# Design review: a nanobody against the toxin RelE

The target is the addiction module toxin RelE from Actinomycetes: MPYIIEIMDGERYTIEIEPEVCLWLENIPAHHYVIAEQKVDRLAENATTLGEPYTRHLGGRLRELRFHLDGNAQRITYWVAPGRRIVLLPVFRKTRMRETAEVERAHAAQAACEARHVPAAEHAVYSRDIKEELR

The starting binder is a 121-residue nanobody (VHH): EVQLVESGGGVVQPGGSLRLSCAASGFTFSSYAMSWVRQAPGKGPEWVSYIYFDGSITKYADSVKGRFTISRDNSKNTLYLQMNSLRPEDTALYYCAKPISTFNANIYILSSQGTLVTVSS

The two are predicted to dock like this:
Amino acid sequence: MPYIIEIMDGERYTIEIEPEVCLWLENIPAHHYVIAEQKVDRLAENATTLGEPYTRHLGGRLRELRFHLDGNAQRITYWVAPGRRIVLLPVFRKTRMRETAEVERAHAAQAACEARHVPAAEHAVYSRDIKEELR
Amino acid sequence: EVQLVESGGGVVQPGGSLRLSCAASGFTFSSYAMSWVRQAPGKGPEWVSYIYFDGSITKYADSVKGRFTISRDNSKNTLYLQMNSLRPEDTALYYCAKPISTFNANIYILSSQGTLVTVSS
């Protein structure tokens, strides 16, 4: 029978997730969740080297992770926090009208996160059991 | 449920080579990054290597870089580790590892058995 262990990969960044992204991950279809998880996995393994077109700098400390879900452009904003951490901030679907407001909202979220100096509750651990949903 | 079955271990002299295989079932193998983990006698588990779901990104622990090569065949649901220039310190029980989730950093599902590699002079 398989068992579960925790192992340190010294190059991988720890992913922390603000509540909005947790809620989004819980509510998207399972096949979208798998894609989002893959994109975040690549970011965690390549935090300092993964650039355009997969990520983009948005000013200050703010960055965005870029991908598509069934043809729709998706963005997860994030910042690289001290201690080899990536904090996922607001998520949004890219449209011309929403992008400016979403980027401003993400800057505010990043600033609030940085001012707290500690991970928010639920940042450090998140998992969705989707194996029944994929059958 | 998730099943991971390693094979290919054995006894080999220093400088020798072995190829490990891991047969995966019970999940969509082609959707997940995979890792190899090893545990030497009397020591805690050590991450060895990582491969992205499509094989496009590989990573290695410093102790094995240049000697070990991770690969996958998604059509066969199989993960591989080619181990060359083996050293006595590579002696360990080797496990393939499936992450539970990217978001639960460094938490893996392992087979209960693994495959034993012994490098002895």
């Amino acid at each position: 029978m398989p068992y579960i262990i925790e192992i340190m990969d010294g190059e991988r960044y720890t992913i922390e997730i603000e509540p909005e992204v947790c809620l989004w991950l819980e509510n998207i279809p399972a096949h979208h969740y798998v894609i989002a998880e893959q994109k975040v996995d690549r970011l965690a393994e390549n935090a300092t080297t993964l650039g355009e077109p997969y990520t983009r700098h948005l000013g200050g400390r703010l960055r965005e992770l870029r991908f598509h879900l069934d043809g729709n452009a998706q963005r997860i904003t994030y910042w690289v926090a001290p201690g080899r951490r990536i904090v996922l901030l607001p998520v949004f679907r890219k449209t011309r009208m929403r992008e400016t407001a979403e980027v401003e909202r993400a800057h505010a979220a990043q600033a609030a996160c940085e001012a707290r100096h500690v991970p928010a509750a639920e940042h450090a651990v998140y998992s969705r059991d989707i194996k029944e949903e994929l059958r | 449920e998730v099943q991971l079955v390693e094979s290919g271990g054995g006894v080999v002299q220093p400088g020798g080579s072995l190829r490990l295989s891991c047969a995966a079932s019970g999940f969509t193998f082609s959707s997940y990054a995979m890792s190899w983990v090893r545990q030497a006698p009397g020591k805690g588990p050590e991450w060895v290597s990582y491969i992205y779901f499509d094989g496009s990104i590989t990573k290695y622990a410093d102790s094995v870089k240049g000697r070990f090569t991770i690969s996958r065949d998604n059509s066969k649901n199989t993960l591989y580790l080619q181990m060359n220039s083996l050293r006595p310190e590579d002696t360990a029980l080797y496990y393939c590892a499936k992450p539970i989730s990217t978001f639960n950093a460094n938490i893996y599902i392992l087979s209960s058995q693994g495959t034993l590699v012994t490098v002895s002079s």

The site has two main parts. An N-terminal stretch of the target, Tyr3 to Ile7, pairs backbone to backbone with the nanobody's third binding loop, CDR3. A target helix carrying Gln38, Asp41, Arg42 and Glu45 faces CDR1 and CDR2. Between them, binder Phe103 reaches into a largely hydrophobic pocket lined by target Ile15, Ile17, Leu25, Tyr33, Glu37, Val40 and Tyr126.

All structures and binding outcomes here are computed predictions, with no measurements behind them. Residues are numbered sequentially along each chain, not by an antibody scheme. Each design is made from, and compared with, the best one so far, called the reference.

## The helix face and the CDR3 contacts

Against the target, the Tyr50Lys/Tyr108Trp design is predicted to perform far worse than the starting reference. Binder Tyr50 hydrogen-bonds to target Asp41 and rests against Asp41 and Glu45, while binder Tyr108 pairs with the backbone of target Ile5 and lies on Ile7. Lysine might seem suited to an acidic patch, but it gives up the ring's flat surface, and tryptophan needs more room beside the strand. The variant has no reliable modelled pose, so neither mutation can be singled out.

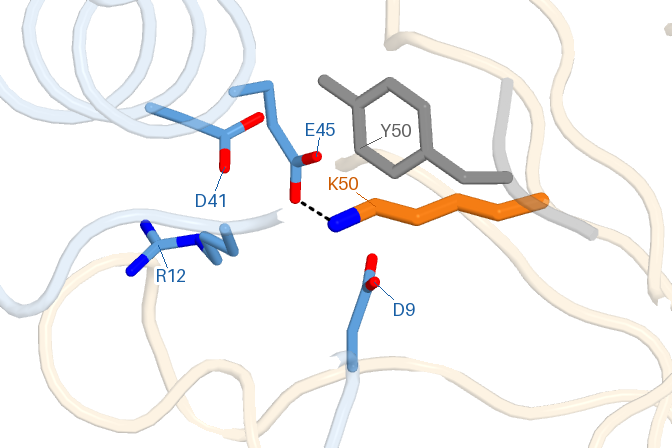
Tyr50Lys is shown with the old side chain in gray, the new one in orange, and target Asp9, Arg12, Asp41 and Glu45 in blue. Dashes in these pictures mark polar contacts in a single prediction; some don't hold up in repeat predictions, and the text doesn't count them.

With Tyr52Phe/Phe103Leu/Asn104Ser in place, predicted binding falls. In the reference, binder Tyr52 hydrogen-bonds to the backbone of target Gln38, binder Phe103 occupies the pocket, and binder Asn104 lies against target Val125 and Tyr126, bonding to the latter's backbone. The mutations remove a hydroxyl and shrink the other two side chains. Any of these losses could matter, and the new binding geometry is too uncertain to separate them.

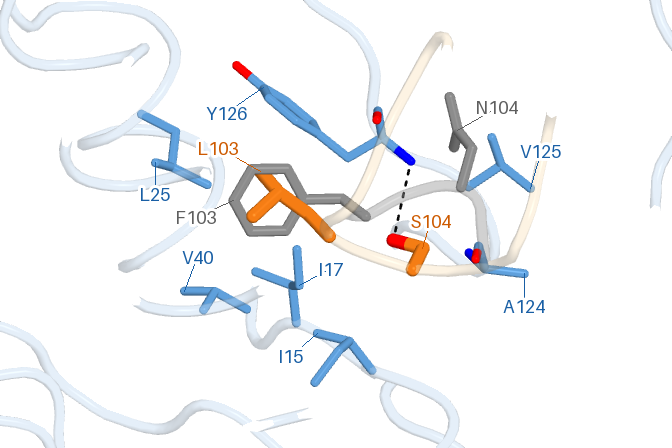
Phe103Leu and Asn104Ser appear among target Ile15, Ile17, Leu25, Val40, Val125 and Tyr126.

The Ala105Lys/Leu110Phe design is probably a far worse binder, by prediction. Binder Ala105 sits against target Thr14, and binder Leu110 pairs with the backbone of target Tyr3 while touching Ile5. Both replacements are larger, so crowding along the target's strands is a plausible cause, though no dependable structure confirms it.

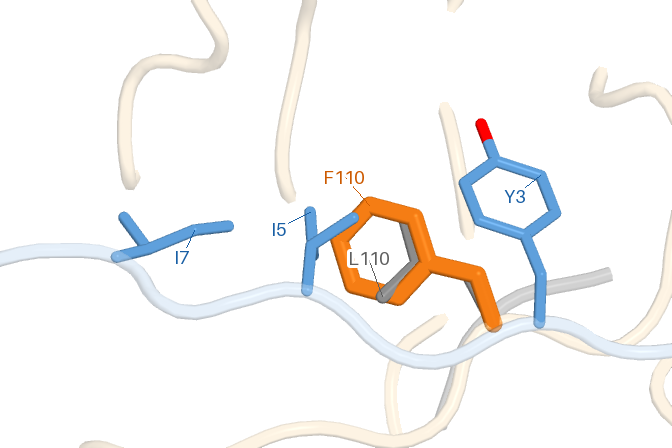
Leu110Phe is laid onto the earlier design's pose beside target Tyr3, Ile5 and Ile7.

The Tyr52Trp form is expected to perform worse than the reference. Here the cost belongs to one position. Binder Tyr52 both bonds to the target's Gln38 backbone and leans on Arg42. Tryptophan is still aromatic, but its wider ring and differently placed donor probably cannot reproduce that fit. Its own contacts cannot be assigned with confidence.

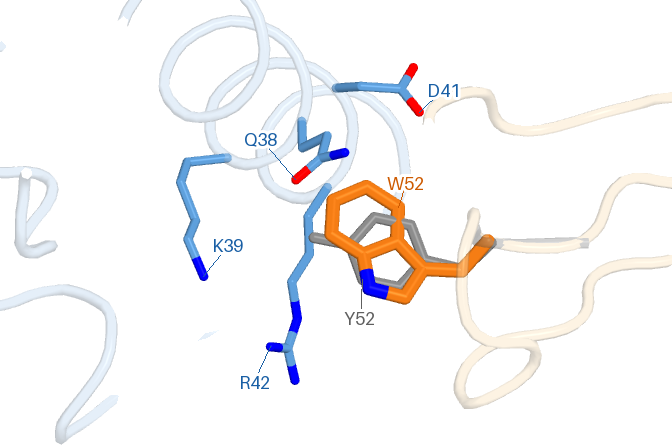
Tyr52Trp is shown with target Gln38, Lys39, Asp41 and Arg42.

## CDR3, from the helix to the N-terminal strand

With Ile57Thr/Thr102His/Asn106Leu, computed binding falls sharply. Binder Ile57 normally contacts target Arg42. Binder Thr102 hydrogen-bonds with target Glu37 and tucks against Val40 and Asp41, and binder Asn106 pairs with the backbone of target Ile7 beside Met8. Histidine may be too bulky for the threonine's niche, but with three mutations and no trustworthy pose, that remains a guess.

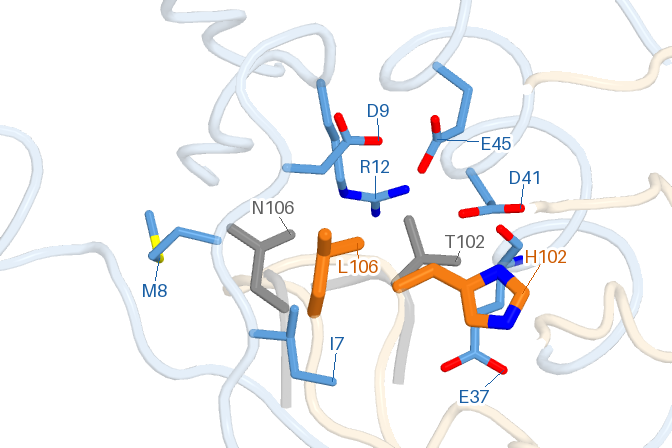
Asn106Leu and Thr102His are drawn with target Ile7, Met8, Arg12, Glu37 and Asp41.

Thr102Asp/Ile107Leu/Leu110Val is modelled as a probably worse binder. Binder Leu107 keeps the contact with target Glu6, and Val110 keeps the backbone pairing with target Tyr3, but the overall pose shifts. Binder Asp102 now hydrogen-bonds to target Tyr33 and the Tyr126 to Arg128 segment, with its negative charge close to that of Glu37. Binder Ser31 loses its bond to target Gln38, and binder Pro45 and Trp47 leave target Ile5 and Asp9. The new bonds apparently do not repay the repulsion and lost contacts, although the aspartate is not tested alone.

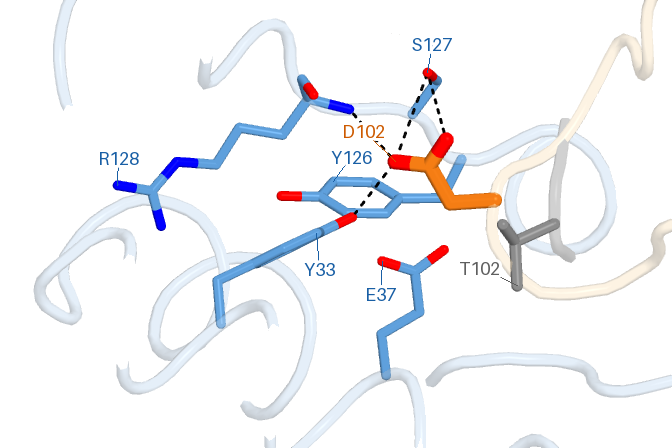
Thr102Asp is shown near target Tyr33, Glu37, Tyr126, Ser127 and Arg128, with the old binder laid onto the new pose.

Against RelE, the Ile107Met form is predicted to perform better than the reference. Binder Ile107 touches only target Glu6, whereas methionine extends across Ile4, Ile5 and Glu6. A longer, unbranched side chain seems to follow this strand more closely. Elsewhere, binder Tyr52, Thr102 and Ala105 gain packing against target Gln38, Glu37 and Arg12 respectively, and binder Ile109 leaves target Pro2. This design becomes the reference.

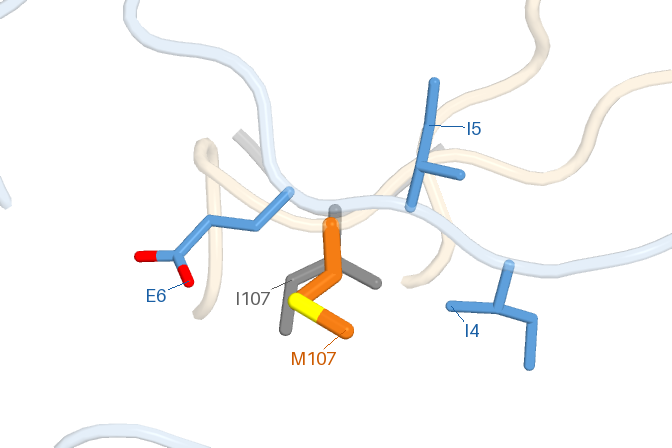
Ile107Met is shown alongside target Ile4, Ile5 and Glu6.

With Ile100Val/Asn106Phe added, predicted binding rises. Binder Val100 still touches target Ile4. Binder Phe106 keeps the backbone pairing with target Ile7 and spreads its packing from Met8 alone to Ile7, Met8, Asp9 and Arg12. Binder Ala105 moves from target Arg12 to Thr14, and binder Asp62 no longer lies near the like charge of target Glu11. Broader coverage and reduced repulsion could both help, so neither mutation takes sole credit. Both are carried forward.

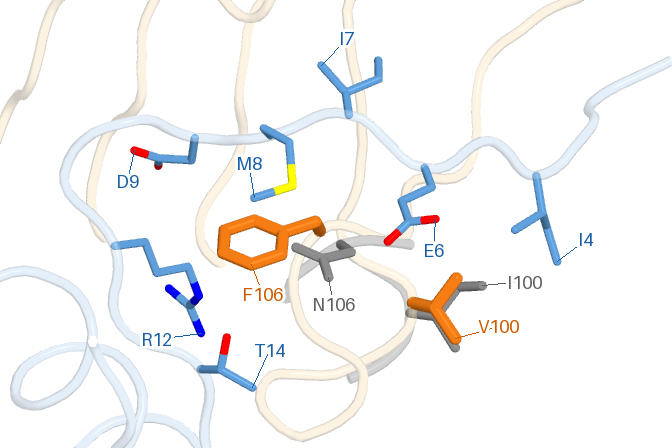
Asn106Phe and Ile100Val appear with target Ile4, Ile7, Met8, Asp9 and Arg12.

## The CDR3 tip and its neighbours

Asn104Ser is computed to be a probably neutral change, and the reference stands. Binder Asn104 contacts target Val125 and bonds to the Tyr126 backbone, while serine only grazes that segment. The salt bridge from binder Lys65 to target Glu11 also disappears. These contacts seem dispensable, which suggests that the earlier Tyr52Phe/Phe103Leu/Asn104Ser design suffers mainly from its other mutations, though the background differs.

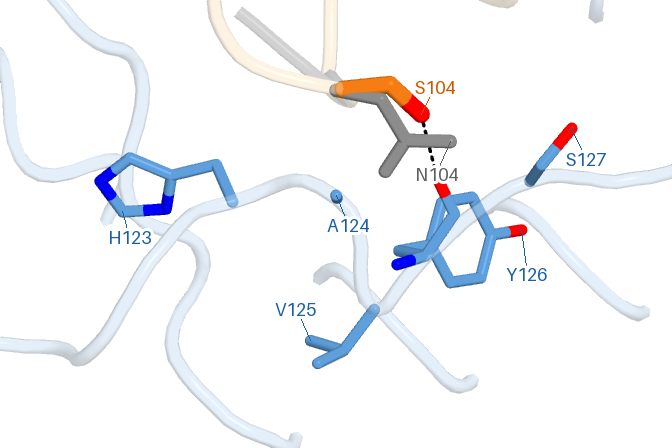
Asn104Ser is shown beside the target segment from His123 to Ser127.

The Phe103Tyr form is predicted to perform far worse than the reference. The only addition is a hydroxyl, on a binder ring enclosed by target residues including Ile15, Ile17, Leu25 and Val40. Burying a polar group is costly unless it has room and a hydrogen-bond partner, and this pocket may offer neither. No convincing bound pose emerges, so the explanation rests on the phenylalanine's surroundings.

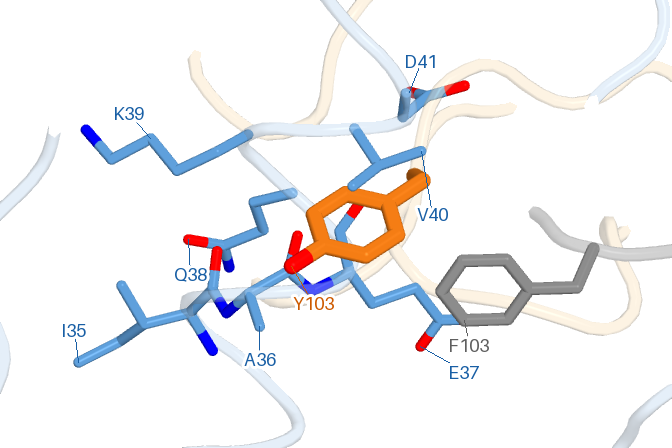
Phe103Tyr is laid onto the earlier design's pose, with target Ile35 through Asp41 drawn.

With Ala33Ser/Asn104Gly/Phe106Asn in place, modelled binding rises. Binder Ala33 scarcely reaches target Asp41, but serine hydrogen-bonds to it. Binder Gly104 exchanges the asparagine's contacts for a backbone bond with target Ile15, and binder Phe103 gains one with target Tyr126. Glycine's flexibility may let the loop settle into these pairings. The restored binder Asn106 gives up the ring's packing, stays paired with target Ile7 and hydrogen-bonds to Arg12. Against these gains, binder Thr102 loses bonds to target Arg12 and the Glu37 backbone. The three mutations enter the reference together, their separate contributions unknown.

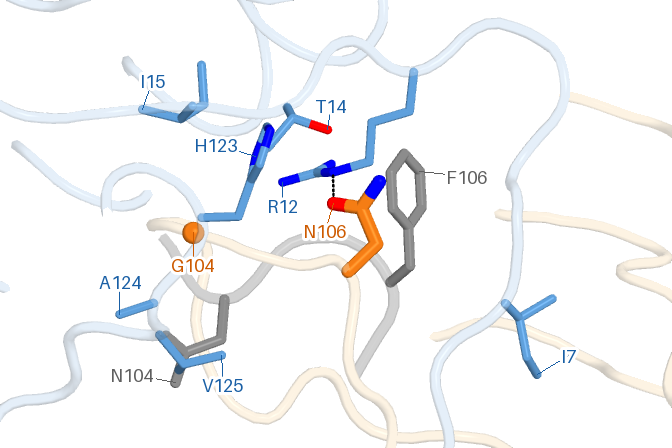
Phe106Asn and Asn104Gly are drawn with target Ile7, Arg12, Thr14, Ile15 and His123 to Val125.

Met107His is probably neutral for predicted binding. Binder His107 keeps contact with target Ile4 and Glu6 and trades Ile5 for Val125. Since such different side chains fare alike, reach across the strand may matter more here than hydrophobicity. The reference retains methionine.

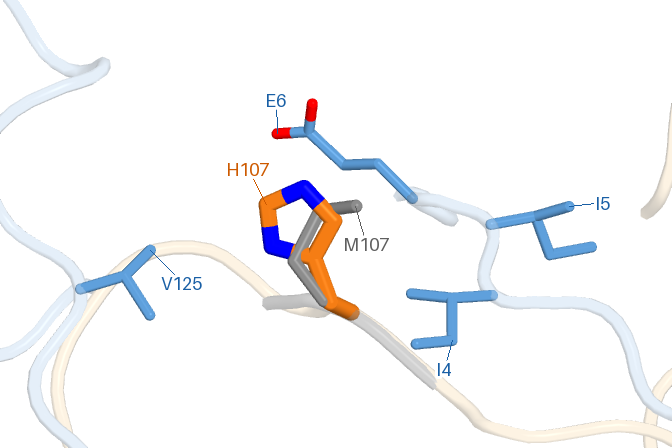
Met107His is shown with target Ile4, Ile5, Glu6 and Val125.

## The CDR2 region and the target helix

Against the target, the Tyr52Arg/Lys59Arg/Phe103Leu design is expected to perform far worse than the reference. Binder Tyr52 lies on target Gln38 and Arg42, so arginine there could bring positive charges together. Leucine at binder position 103 probably underfills the pocket. Binder Lys59 forms a salt bridge with target Glu11, which arginine could in principle preserve. The complex cannot be modelled reliably, leaving these as chemical inferences.

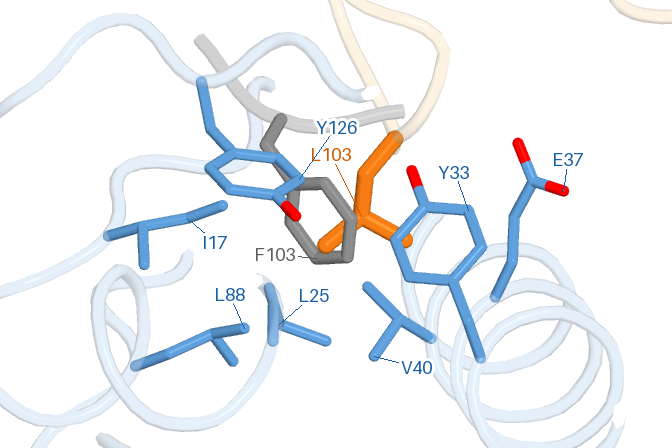
Phe103Leu appears among target Ile17, Leu25, Tyr33, Glu37, Val40, Leu88 and Tyr126.

With Phe53Leu alone, predicted binding falls steeply. Both binder side chains rest against target Gln38, and the only other difference is that binder Asp62 again approaches the like charge of target Glu11. The contacts do not explain so large a loss. The flat ring may cover the glutamine better than a branched chain can.

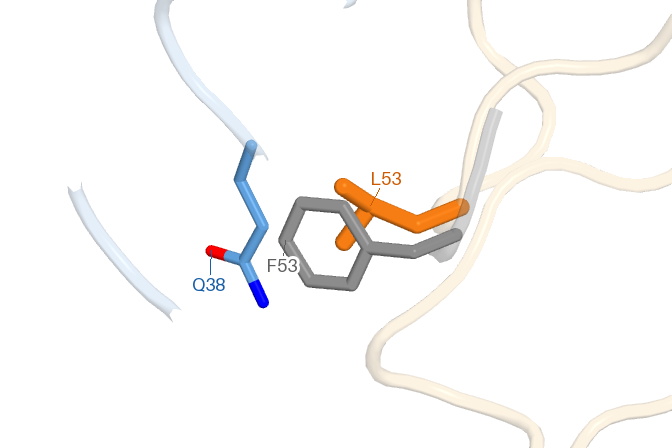
Phe53Leu is shown next to target Gln38.

Lys59Arg comes out as probably neutral in the predictions, and lysine stays. Binder Arg59 preserves the salt bridge with target Glu11 and the bond to the Glu45 backbone, losing the bond to Asn46. Either positive side chain appears adequate. This points to Tyr52Arg, Phe103Leu or both as the likely liability in Tyr52Arg/Lys59Arg/Phe103Leu.

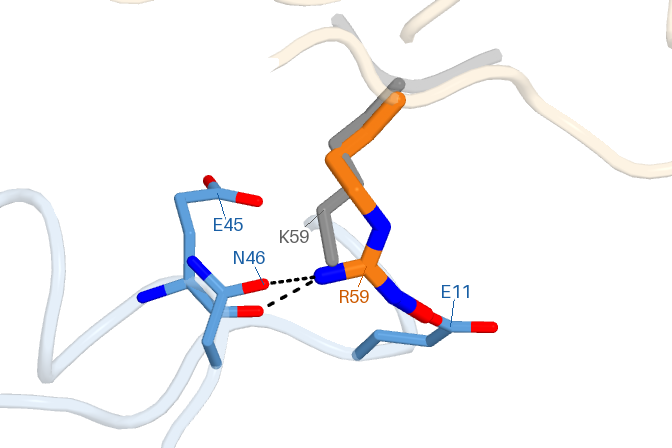
Lys59Arg is drawn with target Glu11, Glu45 and Asn46.

The Phe53Gln form is computed to perform far worse than the reference. Binder Gln53 makes only glancing contact with target Gln38. Binder Ser31 also loses its bond to that residue, and binder Tyr50 its packing on target Asp41. New packing by binder Ile57 and Lys59 evidently does not compensate. Taken with the leucine result, this suggests that position 53 needs the aromatic ring itself.

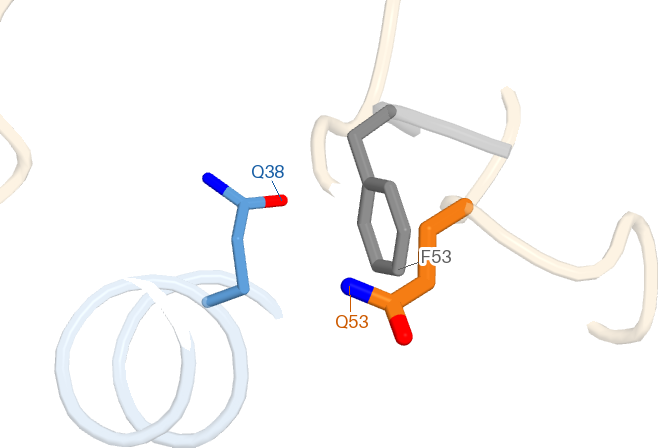
Phe53Gln is shown beside target Gln38.

## The interface as a whole

The best design overall carries Ala33Ser/Ile100Val/Asn104Gly/Ile107Met, with position 106 back at its starting asparagine. It is predicted to bind far better than the start, and its interface is modelled with confidence.

Its sequence is: EVQLVESGGGVVQPGGSLRLSCAASGFTFSSYSMSWVRQAPGKGPEWVSYIYFDGSITKYADSVKGRFTISRDNSKNTLYLQMNSLRPEDTALYYCAKPVSTFGANMYILSSQGTLVTVSS

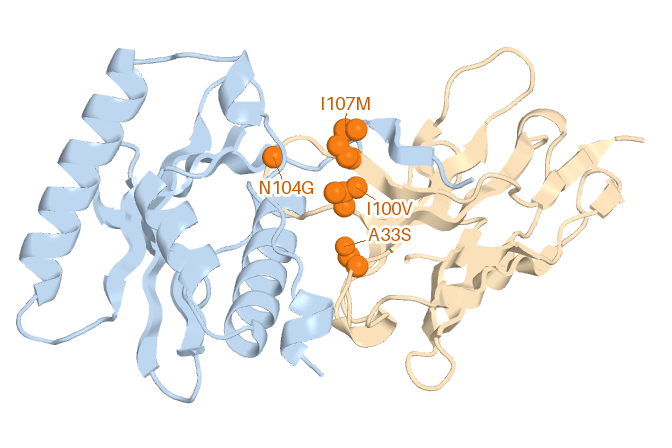
The whole final complex is shown with the target in pale blue, the binder in pale orange and the side chains that differ from the start as orange spheres.

The predictions favor a binder that keeps Phe103 in the hydrophobic pocket, Phe53 against target Gln38, and Tyr52 across target Gln38 and Arg42. Single mutations at each of these positions lower predicted binding. Binder Tyr50 and Thr102 also look worth keeping against the helix, although their evidence comes only from combined mutations.

Along the target's N-terminal strand, the favored designs preserve backbone pairing through binder positions 106, 108 and 110, with methionine or histidine at 107. Both asparagine and phenylalanine at 106 occur in improved designs. Lysine or arginine serves at 59, opposite target Glu11. A small hydrogen-bond donor at 33, valine at 100 and glycine at 104 are favored as parts of combinations.

The predictions argue against adding a hydroxyl to the binder's ring at 103, removing the ring at 53, or enlarging it at 52. More tentatively, they disfavor leucine at 103, charged residues at 50, 52 and 102, and extra bulk at 102, 105, 108 and 110.